Engineer: The target is the bacterial large ribosomal subunit protein uL23.

Target sequence: MKNMYSVLQGPCLTEKANLQQEMGNKVVFKVHPDANKIEIRKAVESMFKVKVRDVKTVSMPGKQKRVGKHFGRTQDWKKAYVTLAEGEINFVDEL

Starting nanobody sequence: ELQLVESGGGLVQAGGSLTVSCAASGFTLEDANVGWSRQAPGKERELVAAIIFGNWIKYADTVKGRFTISRDNAKNTLYLQMNSLKPEDTAMYYCAKLDYDRGRLIGYWGQGTQVTVSG

The predicted pose of the binder on its target:
Amino acid sequence: MKNMYSVLQGPCLTEKANLQQEMGNKVVFKVHPDANKIEIRKAVESMFKVKVRDVKTVSMPGKQKRVGKHFGRTQDWKKAYVTLAEGEINFVDEL
Amino acid sequence: ELQLVESGGGLVQAGGSLTVSCAASGFTLEDANVGWSRQAPGKERELVAAIIFGNWIKYADTVKGRFTISRDNAKNTLYLQMNSLKPEDTAMYYCAKLDYDRGRLIGYWGQGTQVTVSG
Repeated sequence: MKNMYSVLQGPCLTEKANLQQEMGNKVVFKVHPDANKIEIRKAVESMFKVKVRDVKTVSMPGKQKRVGKHFGRTQDWKKAYVTLAEGEINFVDEL
Repeated sequence: ELQLVESGGGLVQAGGSLTVSCAASGFTLEDANVGWSRQAPGKERELVAAIIFGNWIKYADTVKGRFTISRDNAKNTLYLQMNSLKPEDTAMYYCAKLDYDRGRLIGYWGQGTQVTVSG
């Protein structure tokens, strides 16, 4: 699946708006664990109509959880630190 | 091509409940950022609920806890369940397809459905 929603799964940074300013035009996303930097760049540029300067990723293991009488594991995921060449992305945090 | 048709509005007593619906065509709701906005007479349009990134749901503070956005992907229909309605909720309610432009969210709207809350 090459759908942008299969690559970008949501913002990771839900804390203070100041974190984006402190990160110097950086935005953090939860992404699919199989997504590579090229796919992530394309998805961010396409979805938000911005220019990306850099993408860095960190793989994150899934969490253990109970499913009925068995233990299971949530899907592994990847964190993407995306640096914008210009501007910022405004999420809908201040609806 | 792209159409958003709202329905289900009406007159409701304060404290009551109402669900408005939006039939979408020309795009797939599941693949889009979508939401509900409202505009009262003499006021600016405000976004009250949105589904972003397929399943990330945000509400305006003024409706949080009272309104629930949902969609039925098989019917390509978006819903807004409104509970504990107040006279201040009186507005034209618009279904929206939301796109980003240069990092900012912009909306494409239907014709709206009127919700009137009598107190």

Analyst: Every structure and effect here is a computer prediction, with no lab measurement behind it.

Engineer: Numbering sequentially along each chain, what does R104T do in the binder's CDR3 loop?

Analyst: It is predicted to be neutral. A long, positive side chain becomes short and uncharged, but neither version has a reliable placement on the target, so there are no contacts to interpret. The starting design remains our template, the best design so far.

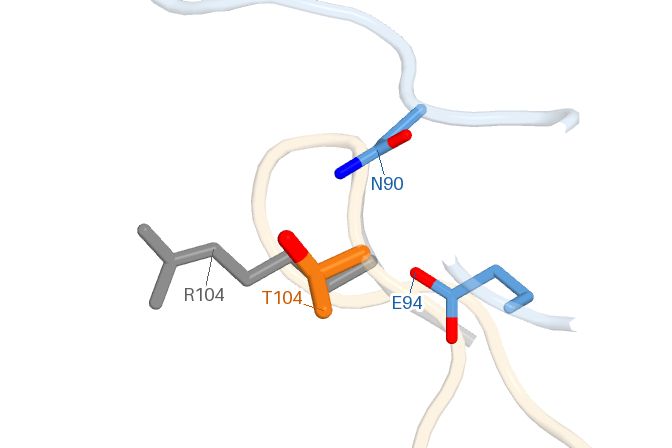
R104T near target N90 and E94, with the old side chain in gray, the new one in orange and target residues in blue. The close-ups each come from a single predicted structure, whose polar contacts are dashed; the description keeps to bonds found in a majority of the models.

Engineer: What about A32L in CDR1 together with G103H in CDR3?

Analyst: That pair is predicted to be deleterious. Both mutations add bulk, and losing glycine restricts the backbone, but the binding position is uncertain before and after, so the cause is unclear. The template stays.

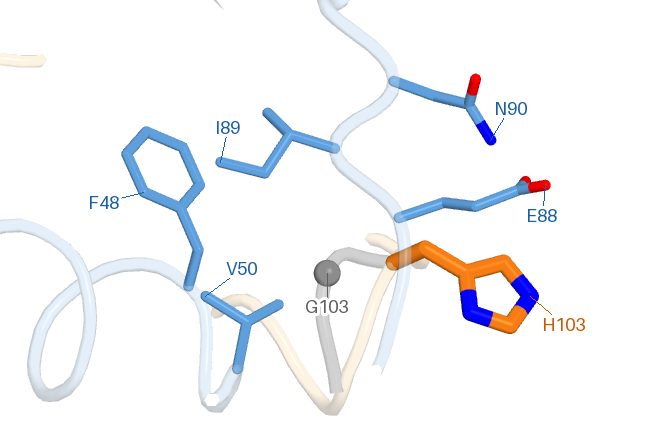
G103H with target F48, V50, E88, I89 and N90.

Engineer: And Y100V with D101T, side by side in CDR3?

Analyst: This variant is also predicted to be deleterious and is dropped. It gives up an aromatic ring and a negative charge. With no dependable pose, neither loss can be tied to a target contact.

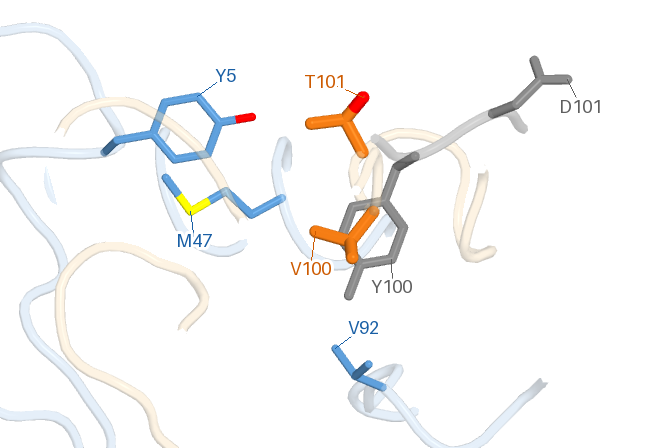
Y100V and D101T with target Y5, M47 and V92, the old binder laid onto the new pose.

Engineer: What happens with Y100Q alone?

Analyst: It is predicted to be deleterious, so tyrosine stays. Both variants lacking this ring fare worse, which suggests that an aromatic side chain is useful here, although the docking is still too uncertain to show why.

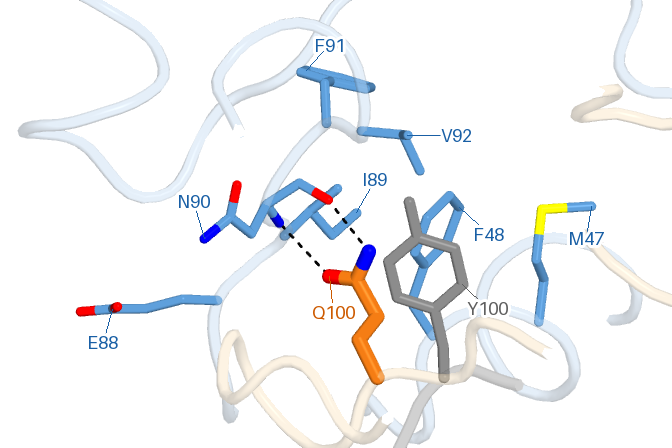
Y100Q with target residues including M47, F48 and F91.

Engineer: How does R102N, in the same loop, compare with the template?

Analyst: The predicted effect is neutral. Exchanging arginine for a small, uncharged amide leaves the binder without a settled site, and the mutation is not carried forward.

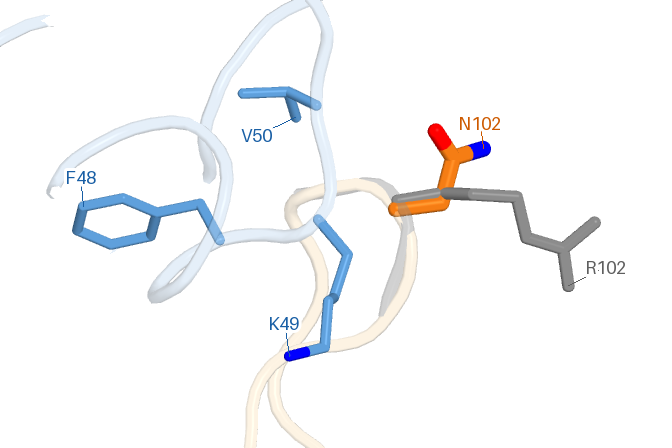
R102N with target F48, K49 and V50.

Engineer: What does W56Y do in CDR2?

Analyst: It too is predicted to be neutral. One aromatic side chain replaces a larger one, and neither version docks convincingly, so this says little about the position's role in a defined interface. Tryptophan stays.

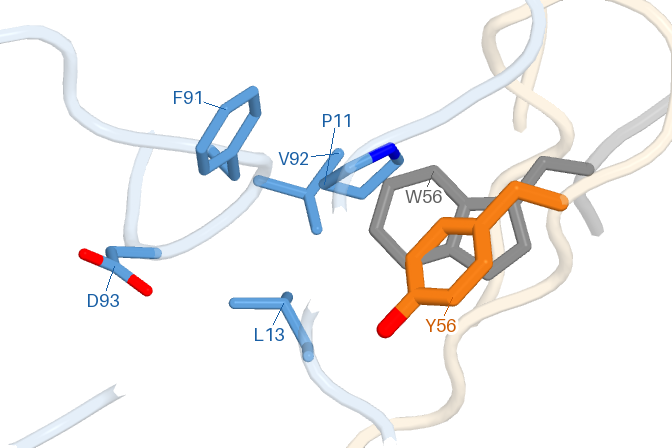
W56Y with target P11, L13, F91, V92 and D93.

Engineer: What about I52R and F53M together, also in CDR2?

Analyst: They are predicted to be strongly beneficial, and the binder now takes a well-defined pose. Its R52 forms a salt bridge with target D93, while its M53 nestles against target L8, G10, F29, M47, F48 and F91. Flexible methionine may fit this largely hydrophobic patch better than a rigid ring, though the two mutations cannot be credited separately. This variant becomes the template.

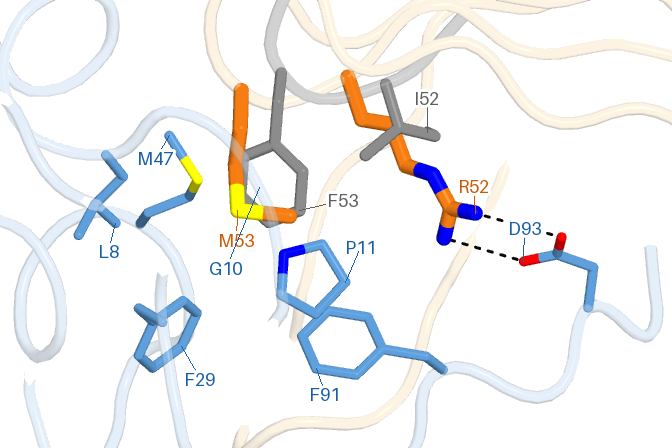
F53M and I52R with target residues including L8, F29, M47, F91 and D93.

Engineer: On that template, how do D31K in CDR1 and I106Q in CDR3 fare?

Analyst: The combination is predicted to be strongly deleterious. In the template, binder D31 hydrogen-bonds to target N3 and rests against Y5, while binder I106 only grazes target L95. The variant loses its reliable pose. Reversing the charge and lengthening the side chain at 31 could disrupt those contacts, but I106Q may contribute too. Neither is kept.

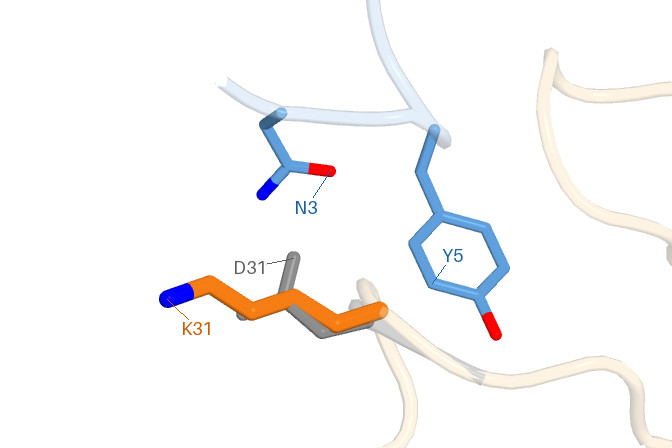
D31K with target N3 and Y5, the variant laid onto the earlier design's pose.

Engineer: And G107Q, toward the end of CDR3?

Analyst: It is predicted to be beneficial and joins the template. The glycine had marginal contact with target L95, and glutamine has no consistent target partner. Elsewhere, binder R52 gains a hydrogen bond to the backbone of target L95, and the backbones of binder R102 and target K49 form another. The effect may therefore be indirect, perhaps through a less flexible loop.

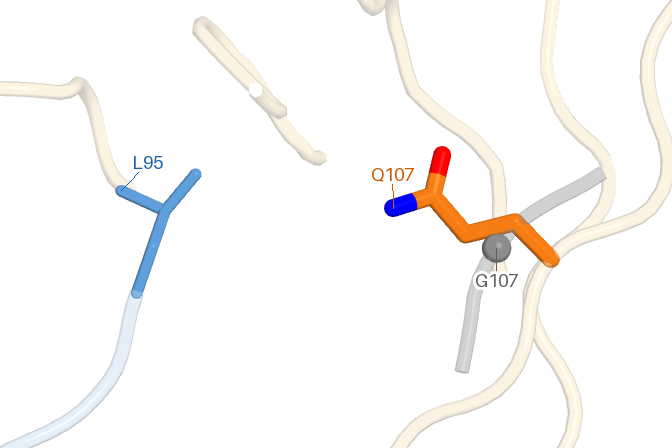
G107Q with target L95.

Engineer: What comes of G54K and Y59F in CDR2?

Analyst: Together they are predicted to be beneficial. Binder G54 only brushed target Y5 and L8, whereas K54 makes a backbone-to-backbone hydrogen bond with L8 and lies against Q9. Binder position 59 skims target L95 with either ring, and a backbone bond between binder R102 and target F48 is lost. The closer fit at 54 is a plausible cause, though it is not isolated, and no salt bridge points to a role for the charge. Both mutations enter the template.

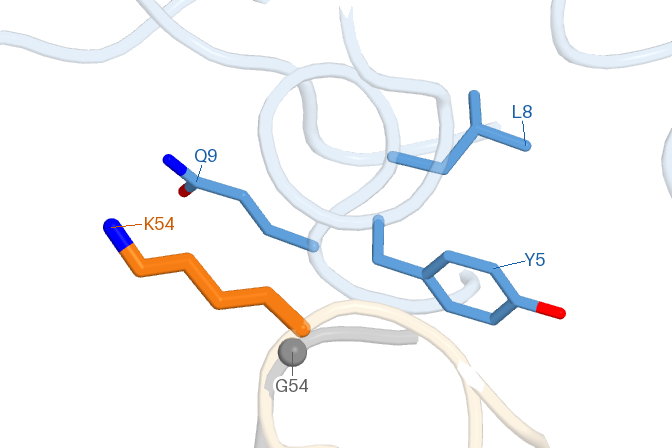
G54K with target Y5, L8 and Q9.

Engineer: How about A32G in CDR1 with L105N in CDR3?

Analyst: This variant is predicted to be deleterious. Binder position 32 keeps its faint contact with target Y5. Binder N105 packs against target E94 and hydrogen-bonds to it, where leucine hardly reached it. These contacts do not explain the decline, and they show that an added hydrogen bond need not mean a better design. The template is unchanged.

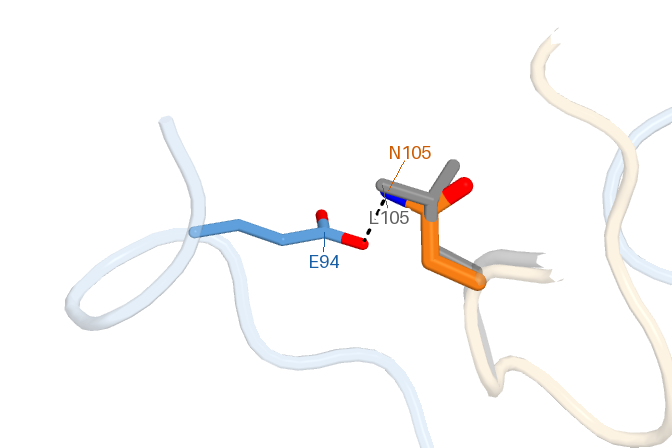
L105N with target E94.

Engineer: What if W56Y is now paired with G103R in CDR3?

Analyst: The prediction is strongly deleterious. Binder W56 lay against target G10, P11 and F91, and binder G103 shared a backbone hydrogen bond with target F48. The variant can no longer be placed with confidence. Tyrosine may cover that surface less well, or arginine may disturb a loop shape that glycine allows. W56Y was neutral only before a defined interface existed, so either could be responsible, and both are dropped.

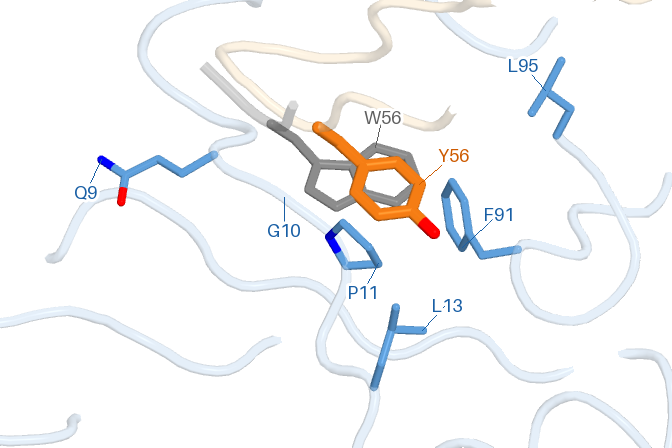
W56Y with target residues including G10, P11, L13 and F91.

Engineer: What do D31V in CDR1 and R104Y in CDR3 do together?

Analyst: They are predicted to be strongly deleterious. Binder V31 still leans on target Y5, but the hydrogen bond to target N3 and the backbone-mediated one to Y5 are gone. Binder position 104 stays at the fringe of target E88, and a new salt bridge from binder R52 to target E94 does not compensate. As with D31K, losing aspartate's polar contacts is a likely cause, although each came with another mutation. We keep the template.

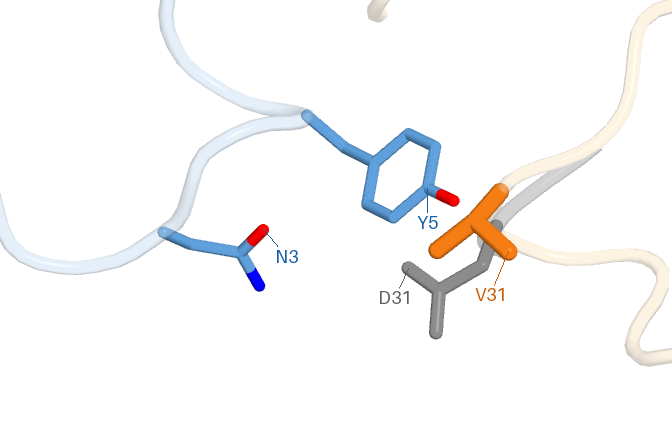
D31V with target N3 and Y5.

Engineer: And A32F by itself in CDR1?

Analyst: It is predicted to be strongly deleterious. Alanine lightly touched target Y5, while phenylalanine finds no lasting contact. Binder D31 also loses its packing against Y5, as does binder W56 against target G10. The ring may shift the surrounding loops. Since the leucine and glycine variants also fared worse, albeit in pairs, alanine may be about the size this spot needs, and it stays.

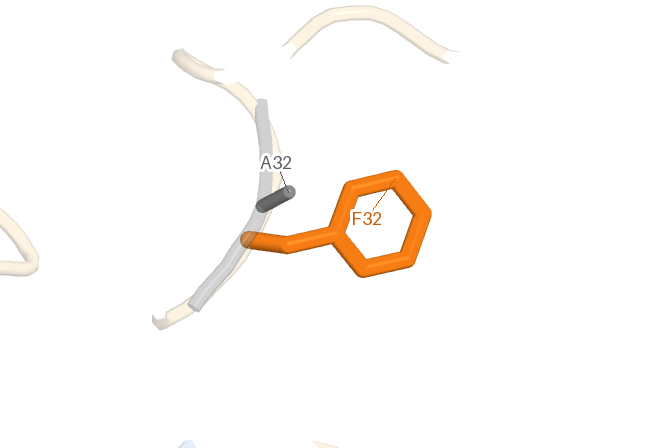
A32F, with the old binder laid onto the new pose and no target residue close enough to draw.

Engineer: What about R52I, restoring the original CDR2 residue, along with R102G in CDR3?

Analyst: That is predicted to be deleterious. Binder position 52 trades its hydrogen bond to the backbone of target L95 for packing against V92. Binder G102 keeps the backbone bond to target K49 but loses the one to E88.

The changes spread. Binder Y100 gains packing and a hydrogen bond with target F91, and binder G103 gains a backbone bond with target N90. Meanwhile, binder M53 loses contact with target Q9, and binder K58 loses its bond to the backbone of target E94. A poorer fit to the target's C-terminal end may outweigh the gains, but the two mutations' shares are unknown. Both arginines stay.

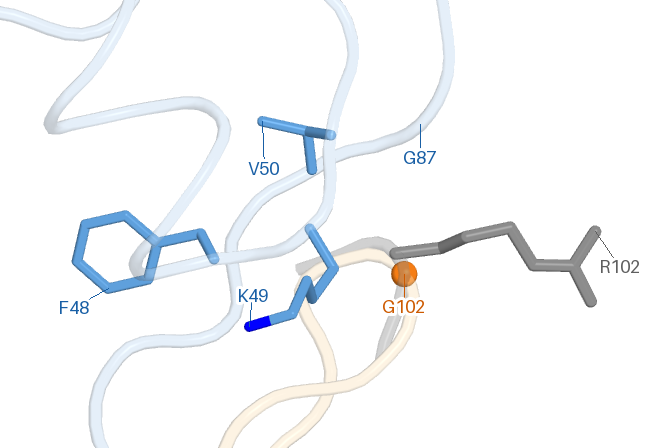
R102G with target F48, K49, V50 and G87.

Engineer: How does K58R in CDR2 fare?

Analyst: It is predicted to be neutral. Binder K58 hydrogen-bonds to the backbones of target F91 and E94 and sits against L95. Arginine keeps the positive charge and the L95 contact without those bonds, suggesting that they are dispensable here. The template retains lysine.

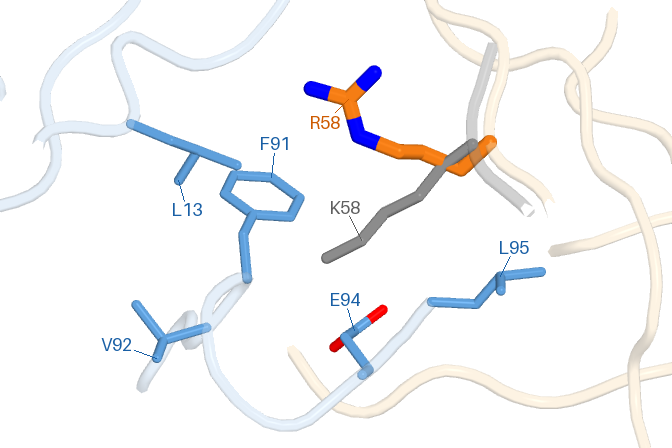
K58R with target L13, F91, V92, E94 and L95.

Engineer: Which design is best overall?

Analyst: The one carrying I52R, F53M, G54K, Y59F and G107Q. It is predicted to be far better than the start, with a confidently modelled interface.

Final sequence: ELQLVESGGGLVQAGGSLTVSCAASGFTLEDANVGWSRQAPGKERELVAAIRMKNWIKFADTVKGRFTISRDNAKNTLYLQMNSLKPEDTAMYYCAKLDYDRGRLIQYWGQGTQVTVSG

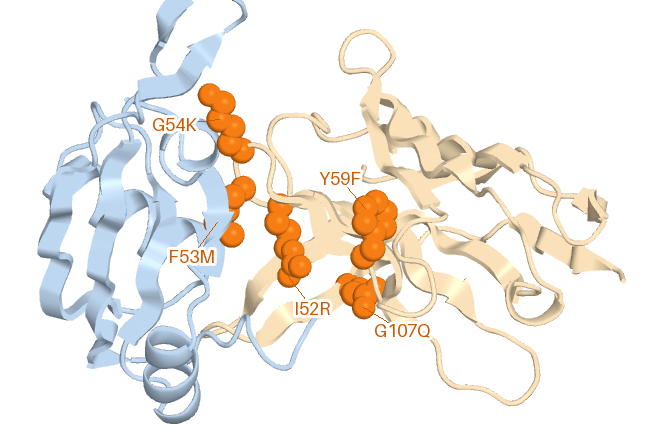
The whole final complex, with the target in pale blue, the binder in pale orange and side chains that differ from the start as orange spheres.

Engineer: So what does this target want from a binder?

Analyst: The predictions favor hydrophobic packing supported by hydrogen bonds. Methionine at binder position 53 covers the patch around target L8, F29, M47, F48 and F91. Aromatic binder residues flank it, with W56 on target G10, P11 and F91, and Y100 on target M47 and F48.

Around that center, they favor aspartate at binder 31 for target N3 and Y5, with a small alanine at 32. Long, positive side chains at binder 52 and 58 reach the target's C-terminal end, where the binder's framework L47 also meets target L95. Backbone hydrogen bonds join binder K54 to target L8, binder R102 to target K49 and E88, and binder G103 to target F48. Loop shape therefore probably matters, and glutamine at binder 107 may support it.

The predictions argue against bulk at binder 32 and against removing the ring at 100. From paired mutations only, they also caution against replacing the binder's D31, R52, W56, R102 or G103 once the interface has formed.